The target was a DinB-like domain-containing protein from Gemmatimonadota.

Target sequence: MFAAEIALVPDVDDFARMLRDQGDVTRALAATFGEEHAGLRYAPDKWTVREVMGHLSDCERVLSYRLLRALRADTVTLPGFDHVAYVPAGHFEERALASVVDELTAVRQATVALVNGAPVEAFAFRLNVGSGSITGRALAYLIAGHERHHQALLRDRYMALMPGFG

Starting minibinder sequence: MTSKELKKLARDEVIEFYGQLIKPSEGDIEEVARQYGLDPFTDEEIEKLENADDDEIIEYLMEIFKRY

Folding the sequences together gives this model.
Amino acid sequence: MFAAEIALVPDVDDFARMLRDQGDVTRALAATFGEEHAGLRYAPDKWTVREVMGHLSDCERVLSYRLLRALRADTVTLPGFDHVAYVPAGHFEERALASVVDELTAVRQATVALVNGAPVEAFAFRLNVGSGSITGRALAYLIAGHERHHQALLRDRYMALMPGFG
Amino acid sequence: MTSKELKKLARDEVIEFYGQLIKPSEGDIEEVARQYGLDPFTDEEIEKLENADDDEIIEYLMEIFKRY
């Protein structure tokens, strides 16, 4: 799936600017649902809109931490993380949508600053995670593609549940 | 390197990373995906990956993630 999600990322000259603009699209999507519809699920075993936003925030925190370690040429081996288990542990249904989206916005701003501040050659450095290794470049593209995947789900599956929207 | 070439390289590097983590002979591919923050595979994709040898895993991942 992640490799397929990278295909959603456009070919752009300014990757950091694209990340900023992409975050604005996510904020706009969240505002379309509003607090009234933040609890929508498109099936009983699927996340709410709040939980999707919290999941995006949690994943970007982990992926951008990995990105930081890669960009600093850190040779440490990091463990994996169970991103699905984070969603119930995050208790996002006890939070206002606006609060979850504000957190995601702050996380995005830090990621953009990290990408802008790194020399181009550092994106080729590899980070060890478990038995695998991955470049900072690949991690940056995963952040972008993963968000675009969820933007598509929000648009195609969740928004269809809002009668009279738009 | 062009932005198009960078994107292709990033995609291939993610696939290589998956291939280093996923060993069909050693267990539950869904559990590995969850453990390392990867999105889950479909049932059809799991079946394909489970039929790969550990050495073939990258080739099967390339097939799964082809544009078509």

All structures and binding outcomes described here are computational predictions, not experimental measurements.

## Variant 1

Mutating binder Glu13 to Asp and Tyr36 to Val caused a large predicted loss against the starting design, which served as the first template. Glu13 had hydrogen-bonded to target Thr135 and formed a salt bridge with Arg137, while Tyr36 lay against target Gly80, Val129 and Gly130. Valine might cover that patch poorly, but the variant could not be placed reliably, and neither mutation was isolated.

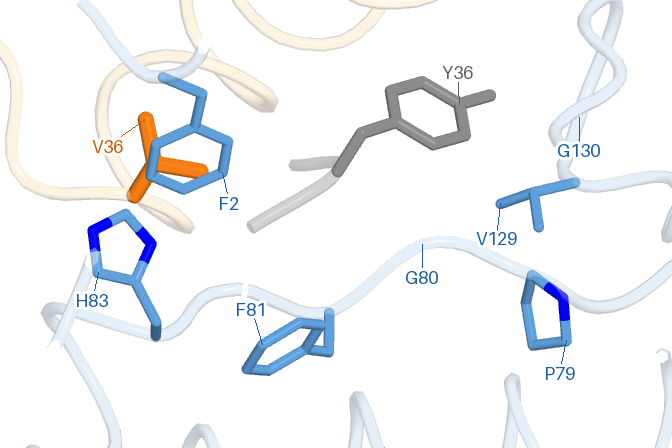
Tyr36 to Val overlaid on the earlier pose near Gly80, Val129 and Gly130, with the old side chain gray, the new one orange and target residues blue. Here and below, any dashes link polar atoms that lie close in one sampled model; the description keeps to bonds found in a majority of the models.

## Variant 2

Glu13 to Ile with Gln20 to Met greatly underperformed the template in silico, leaving the binding mode uncertain. Isoleucine cannot reproduce glutamate's polar bonds to target Thr135 and Arg137. Methionine lacks the amide of Gln20, which had hydrogen-bonded to the target's Ser133 backbone. Either loss could have mattered.

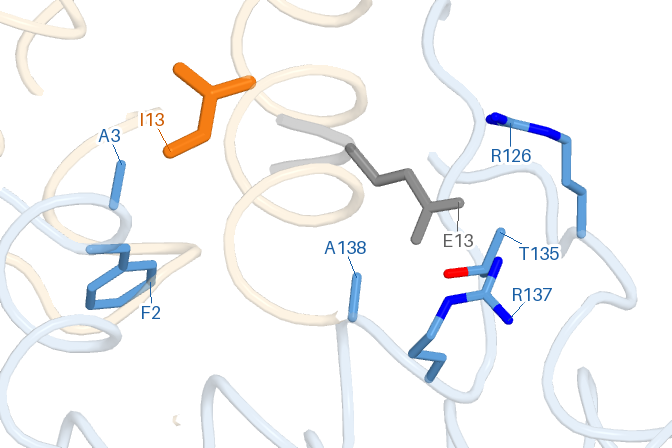
Glu13 to Ile overlaid on the earlier pose near target Arg126, Thr135 and Arg137.

## Variant 3

Phe17 to Tyr with Phe65 to Ile was predicted to be strongly deleterious. Phe17 had rested on target Val129 and Gly132 through Ile134, and Phe65 on target Met1, Ala3 and Ala4. An added hydroxyl or a lost ring could disturb such packing, but no dependable model emerged to show which.

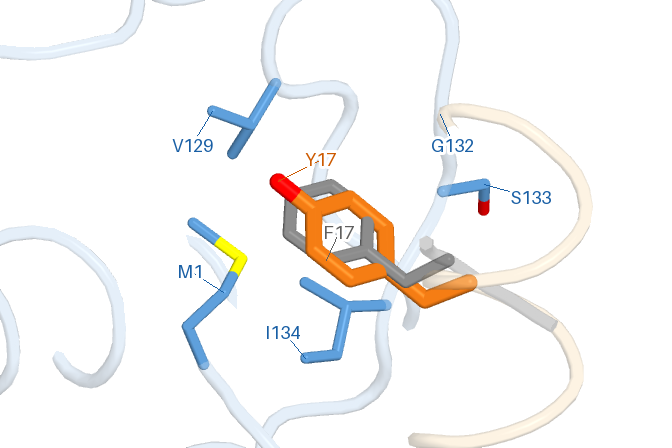
Phe17 to Tyr beside target Val129, Gly132, Ser133 and Ile134.

## Variant 4

Predicted affinity was much lower with Lys7 to Leu and Gln20 to His, and the binder's position was unresolved. Lys7 had contacted target Ile6 and Tyr141, hydrogen-bonded to the Val9 backbone and paired with Asp11. Leucine cannot supply those polar interactions, and histidine may fit target Ser131 through Ser133 differently from glutamine.

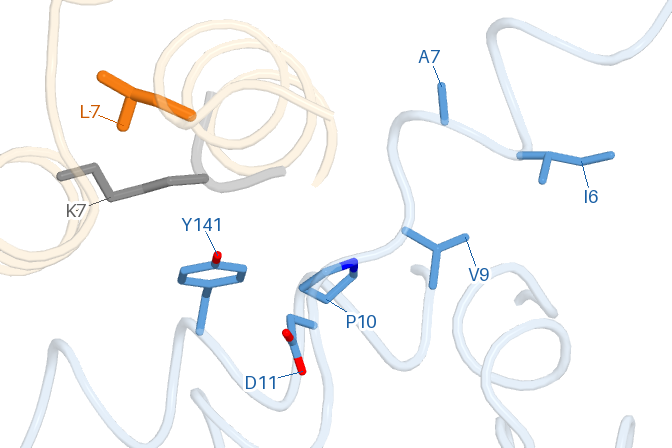
Lys7 to Leu near target Ile6, Val9, Asp11 and Tyr141.

## Variant 5

The variant with Ser3 to Phe and Tyr18 to Phe was far inferior by the score and gave no trustworthy complex. The first mutation put a bulky ring where serine had met target Asp11 and Val12. The second removed the hydroxyl available for Tyr18's hydrogen bond to the target's Phe2 backbone. Their effects could not be separated.

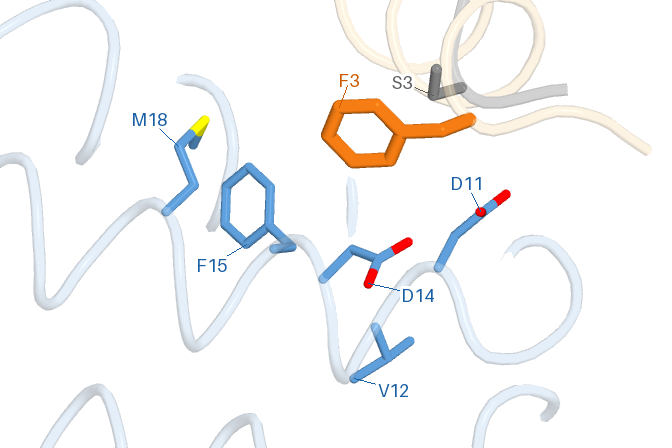
Ser3 to Phe near target Asp11 and Val12.

## Variant 6

Combining Glu13 to Asp with Gln20 to Glu brought a large predicted loss, with no credible placement. Aspartate kept the charge facing target Arg137 on a shorter side chain. Glutamate, unlike glutamine, normally cannot donate a side-chain hydrogen bond, which might have cost the link to the target's Ser133 backbone.

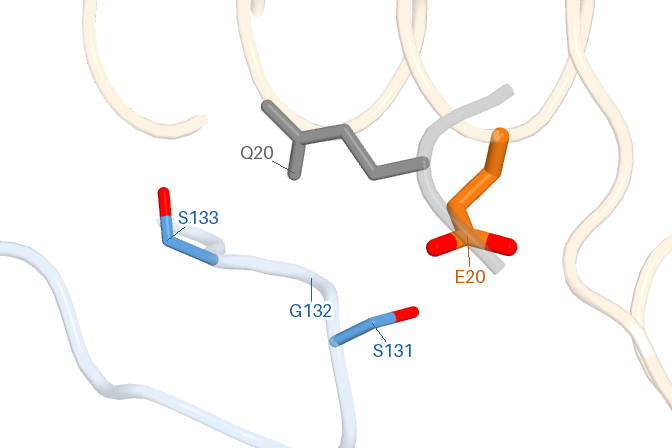
Gln20 to Glu overlaid on the earlier pose beside target Ser131, Gly132 and Ser133.

## Variant 7

Lys4 to Glu, on its own, underperformed severely in silico. Lys4 had lain against target Asp11, so the charge reversal plausibly introduced repulsion, although the modelled complex was too uncertain to confirm this.

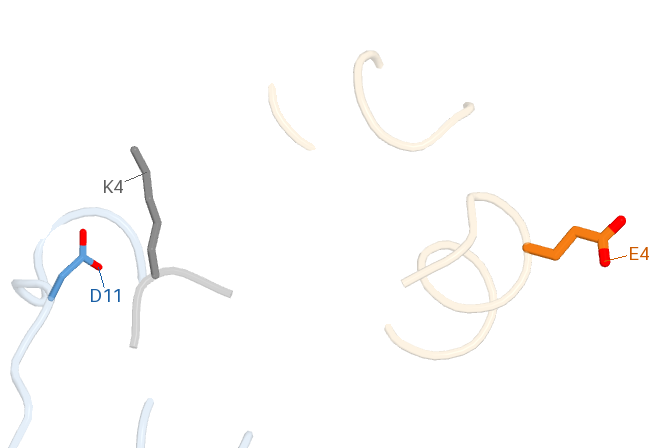
Lys4 to Glu overlaid on the earlier pose beside target Asp11.

## Variant 8

Pro24 to Gly with Gln35 to Phe outperformed the template in silico. Phe35 kept the backbone hydrogen bond to target Phe81 and added packing against Asp82. Gly24 grazed target Ser131, whereas proline had made no steady contact. Binder Leu21 also reached target Gly130 and Gly132, and the binder's Arg34 backbone bonded to target His83. Either glycine's flexibility or the new ring may have helped. This variant became the template.

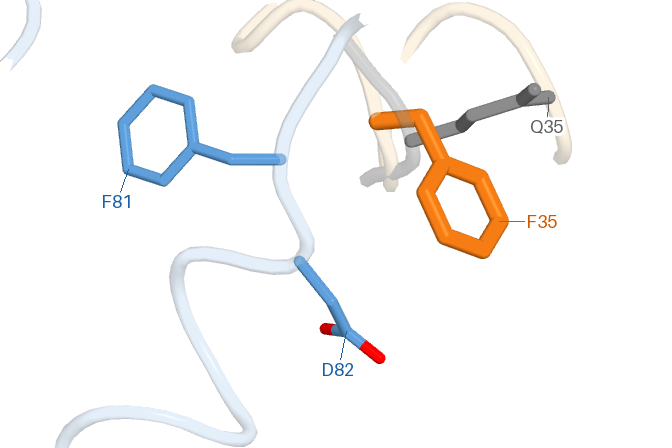
Gln35 to Phe beside target Phe81 and Asp82.

## Variant 9

Asp39 to Glu was predicted to be neutral. Aspartate had hydrogen-bonded to the target's Met1 backbone but sat near the like charge of target Glu5. Glutamate only brushed target Met1 and Phe2, and binder Tyr68 lost contact with Met1. Reduced repulsion may have offset the lost contacts. The template was retained.

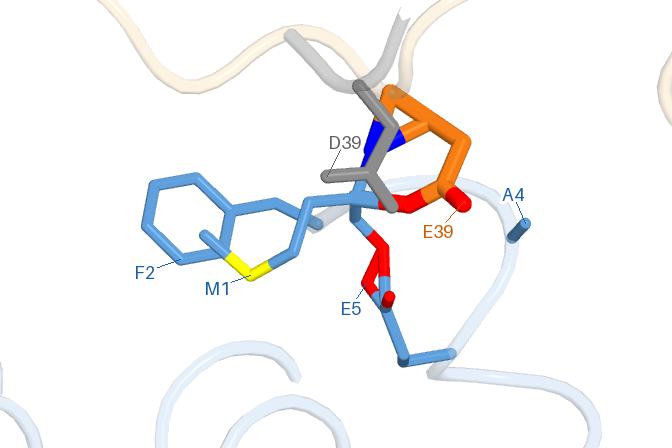
Asp39 to Glu near target Met1, Phe2 and Glu5.

## Variant 10

Ala33 to Val left predicted affinity about the same and was not carried forward. Alanine had only skimmed target His83, while valine hydrogen-bonded to it through the binder's backbone. That bond needs no particular side chain, and the added bulk apparently offered little.

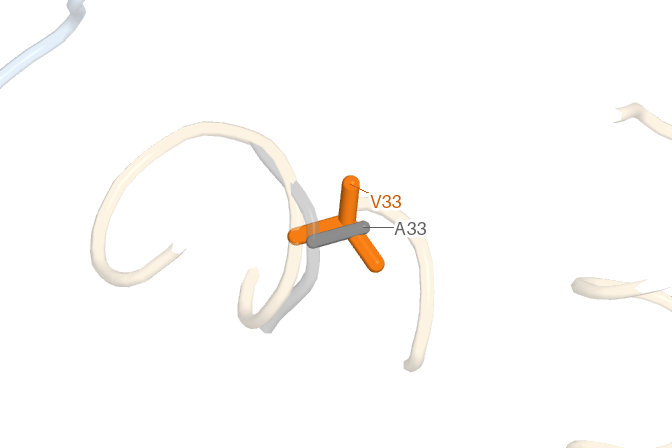
Ala33 to Val, with no target residue close enough to be drawn.

## Variant 11

Leu6 to Met with Glu13 to Asp was level with the template by the score and was not kept. Met6 settled against target Arg137 and Tyr141, which leucine had scarcely reached. Asp13 preserved the bonds to target Thr135 and Arg137 and added a salt bridge to Arg126. Binder Val14 gained contact with target Ala138, while binder Lys7 left target Val9. Aspartate was thus tolerated here, suggesting that its earlier losses depended on the accompanying mutations or the older template.

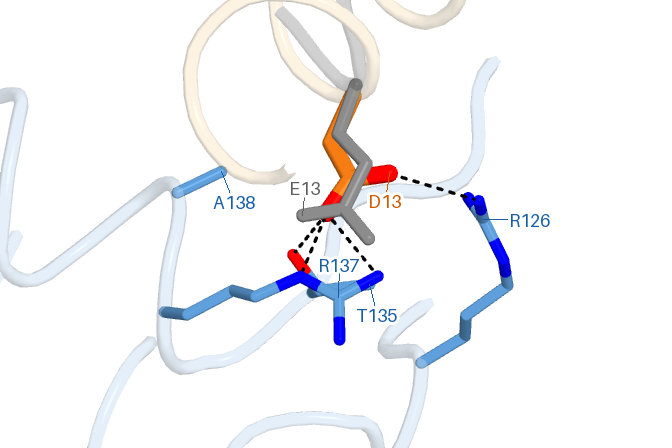
Glu13 to Asp among target Arg126, Thr135 and Arg137.

## Variant 12

Val14 to Ile was predicted to be beneficial. Valine had contacted target Ile6 and Leu142; isoleucine met Ala138 and Leu142, its extra carbon plausibly filling this hydrophobic patch better. Distant contacts changed too: binder Leu6 reached target Pro10, binder Asp39 met target His150, and binder Arg67 met target His149. Binder Ser3 and Lys4 left target Asp11. The gain may therefore reflect wider adjustments as well. This variant became the template.

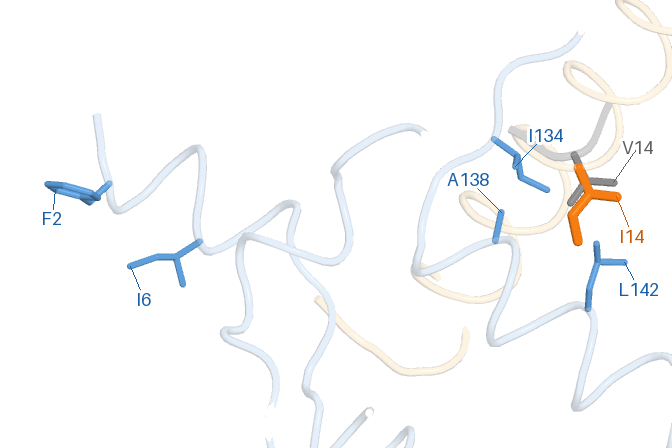
Val14 to Ile near target Ile6, Ala138 and Leu142.

## Variant 13

Lys7 to Ile with Ala33 to Leu gave a predicted loss. Ile7 still lay against target Tyr141, and Leu33, like alanine, made only glancing contact with target His83, so local contacts did not explain the result. Elsewhere, binder Ile14 gained target Tyr141, but binder Leu21 left target Gly130 and Ser131, and binder Gly37 lost its backbone bond to target His83.

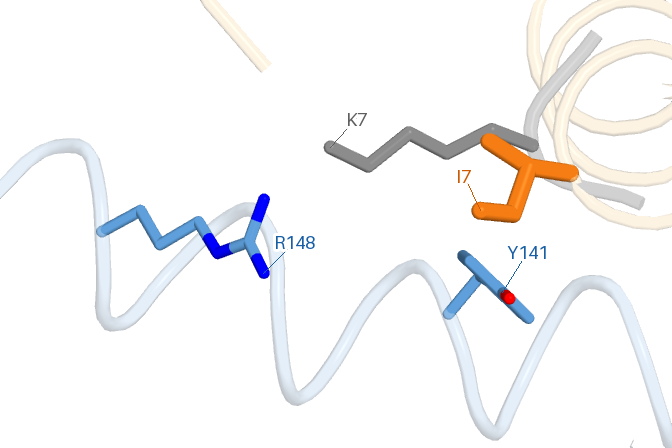
Lys7 to Ile near target Tyr141 and Arg148.

## Variant 14

Asp39 to Glu, applied to the newer template, was inferior by the score. Aspartate now hydrogen-bonded to target His55, His146 and His150, whereas glutamate contacted target Met1 instead. The binder shifted, and its Gly37 and Leu38 lost backbone bonds to target His83 and His55, respectively. The longer side chain probably suited the histidine cluster poorly, a cost absent when this position had faced the target's N-terminus.

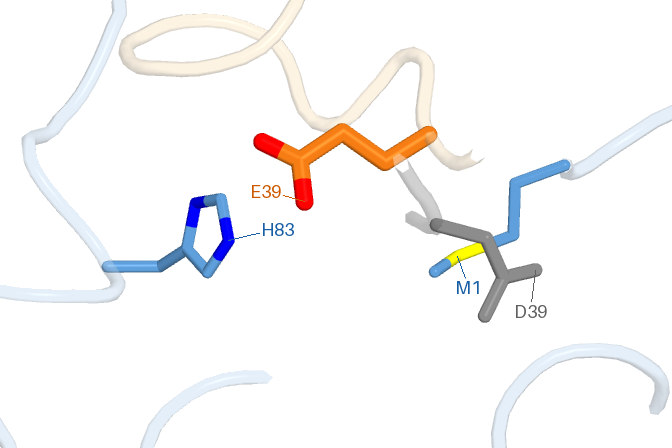
Asp39 to Glu near target Met1 and His83, with the old binder overlaid on the new pose.

## Variant 15

Predicted affinity was lower with Asp39 to Leu and Arg67 to His. Leu39 touched target His146 and His149 but could not make aspartate's side-chain hydrogen bonds. His67 lacked arginine's steady contact with target His149. Binder Leu38 traded its backbone bond to target His55 for one to His146. Lost polar bonding at position 39 was a plausible cause, though it was not isolated.

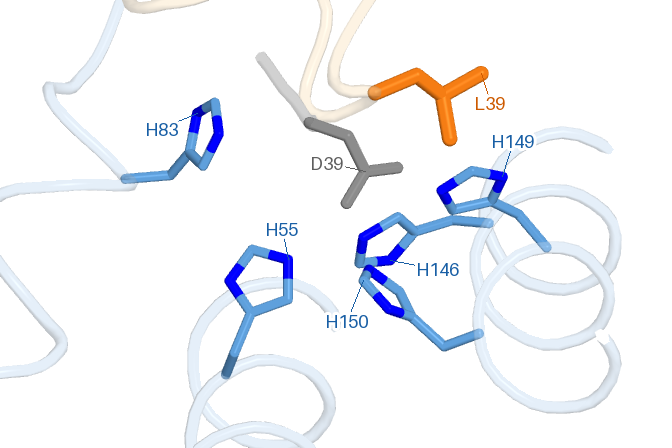
Asp39 to Leu among target His55, His146, His149 and His150.

## Variant 16

Ala10 to Tyr was predicted to be strongly deleterious. Alanine had nestled against target Tyr141, but the much larger tyrosine made only faint contact with target Arg137, Ala138 and Tyr141. The binder moved, and its Leu6, Leu9 and Glu13 lost packing against target Pro10, Arg137 and Thr135, respectively. The ring probably did not fit where the first helix approached the target so closely.

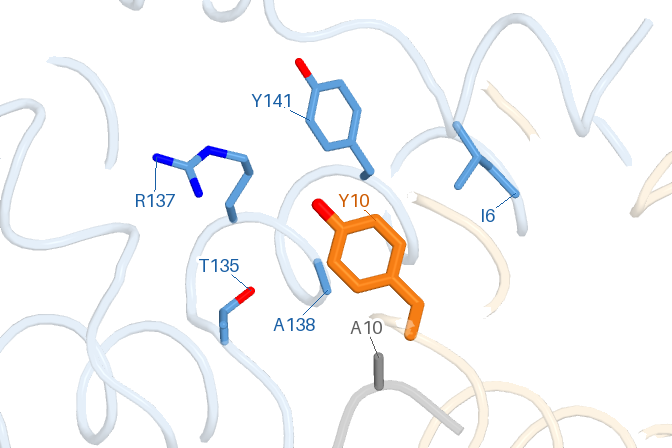
Ala10 to Tyr near target Arg137, Ala138 and Tyr141, with the old binder overlaid on the new pose.

## Variant 17

Lys7 to Ala with Leu21 to Pro fell far below the template in silico and yielded no reliable binding mode. Lys7 had contacted target Tyr141, and Leu21 had covered target Gly130 through Gly132. Both replacements offered less packing surface, and proline may also have distorted the first helix.

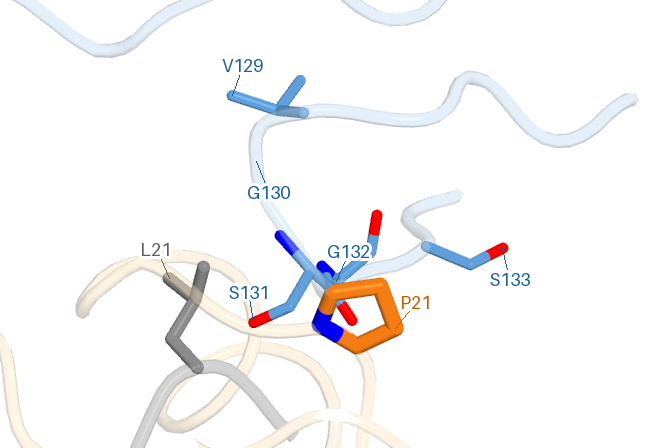
Leu21 to Pro overlaid on the earlier pose near target Gly130, Ser131 and Gly132.

## Variant 18

Binder Met1 to Trp underperformed in silico. Methionine had lain against target Ala7 and Leu8, whereas tryptophan met target Arg137 in a shifted complex. Binder Ser3 regained target Asp11 and Val12, but binder Leu6, Asp39 and Tyr68 lost contacts with target Pro10, His150 and Arg148, respectively. The large ring may have favored an arrangement that compromised the wider interface.

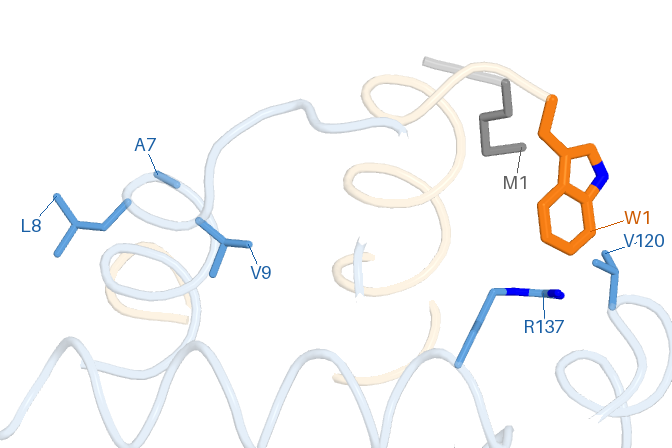
Met1 to Trp near target Ala7, Leu8 and Arg137.

## What the predictions favor

Variant 12 was best overall, carrying Val14 to Ile, Pro24 to Gly and Gln35 to Phe. Its predicted affinity was far higher than the starting design's, and its interface was modelled with confidence.

Final sequence: MTSKELKKLARDEIIEFYGQLIKGSEGDIEEVARFYGLDPFTDEEIEKLENADDDEIIEYLMEIFKRY

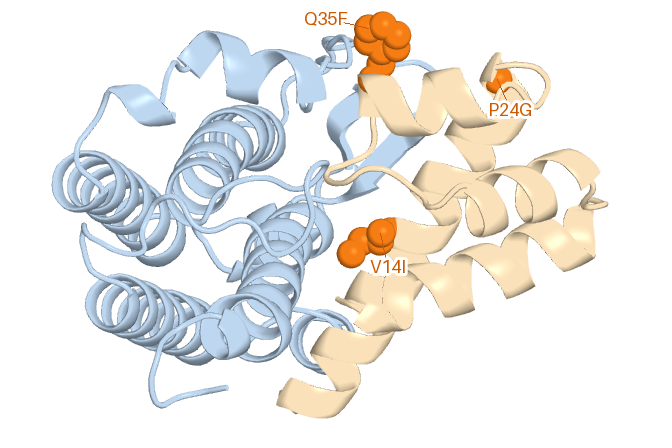
The final complex, with the target pale blue, the binder pale orange and side chains differing from the start shown as orange spheres.

The predictions favored a closely fitting first helix, with small Ala10 against target Tyr141 and hydrophobic Ile14 against target Ala138 and Leu142. An acidic residue at binder position 13 suited target Thr135 and Arg137. Binder Phe17, Gln20 and Leu21 covered target Val129 through Ile134 with packing and hydrogen bonds, although none was mutated alone.

Farther along, binder Phe35 met target Phe81 and Asp82, and the binder's Gly37 and Leu38 bonded through their backbones to target His83. Short, acidic Asp39 was favored at target His55, His146 and His150. Binder Arg67 and Tyr68 completed the interface around target His149.

The predictions argued against a large ring at binder position 10, tryptophan at position 1, glutamate at position 39 once it faced the histidines, and a negative charge at position 4 while it lay beside target Asp11. Extra bulk at position 33 brought no predicted benefit.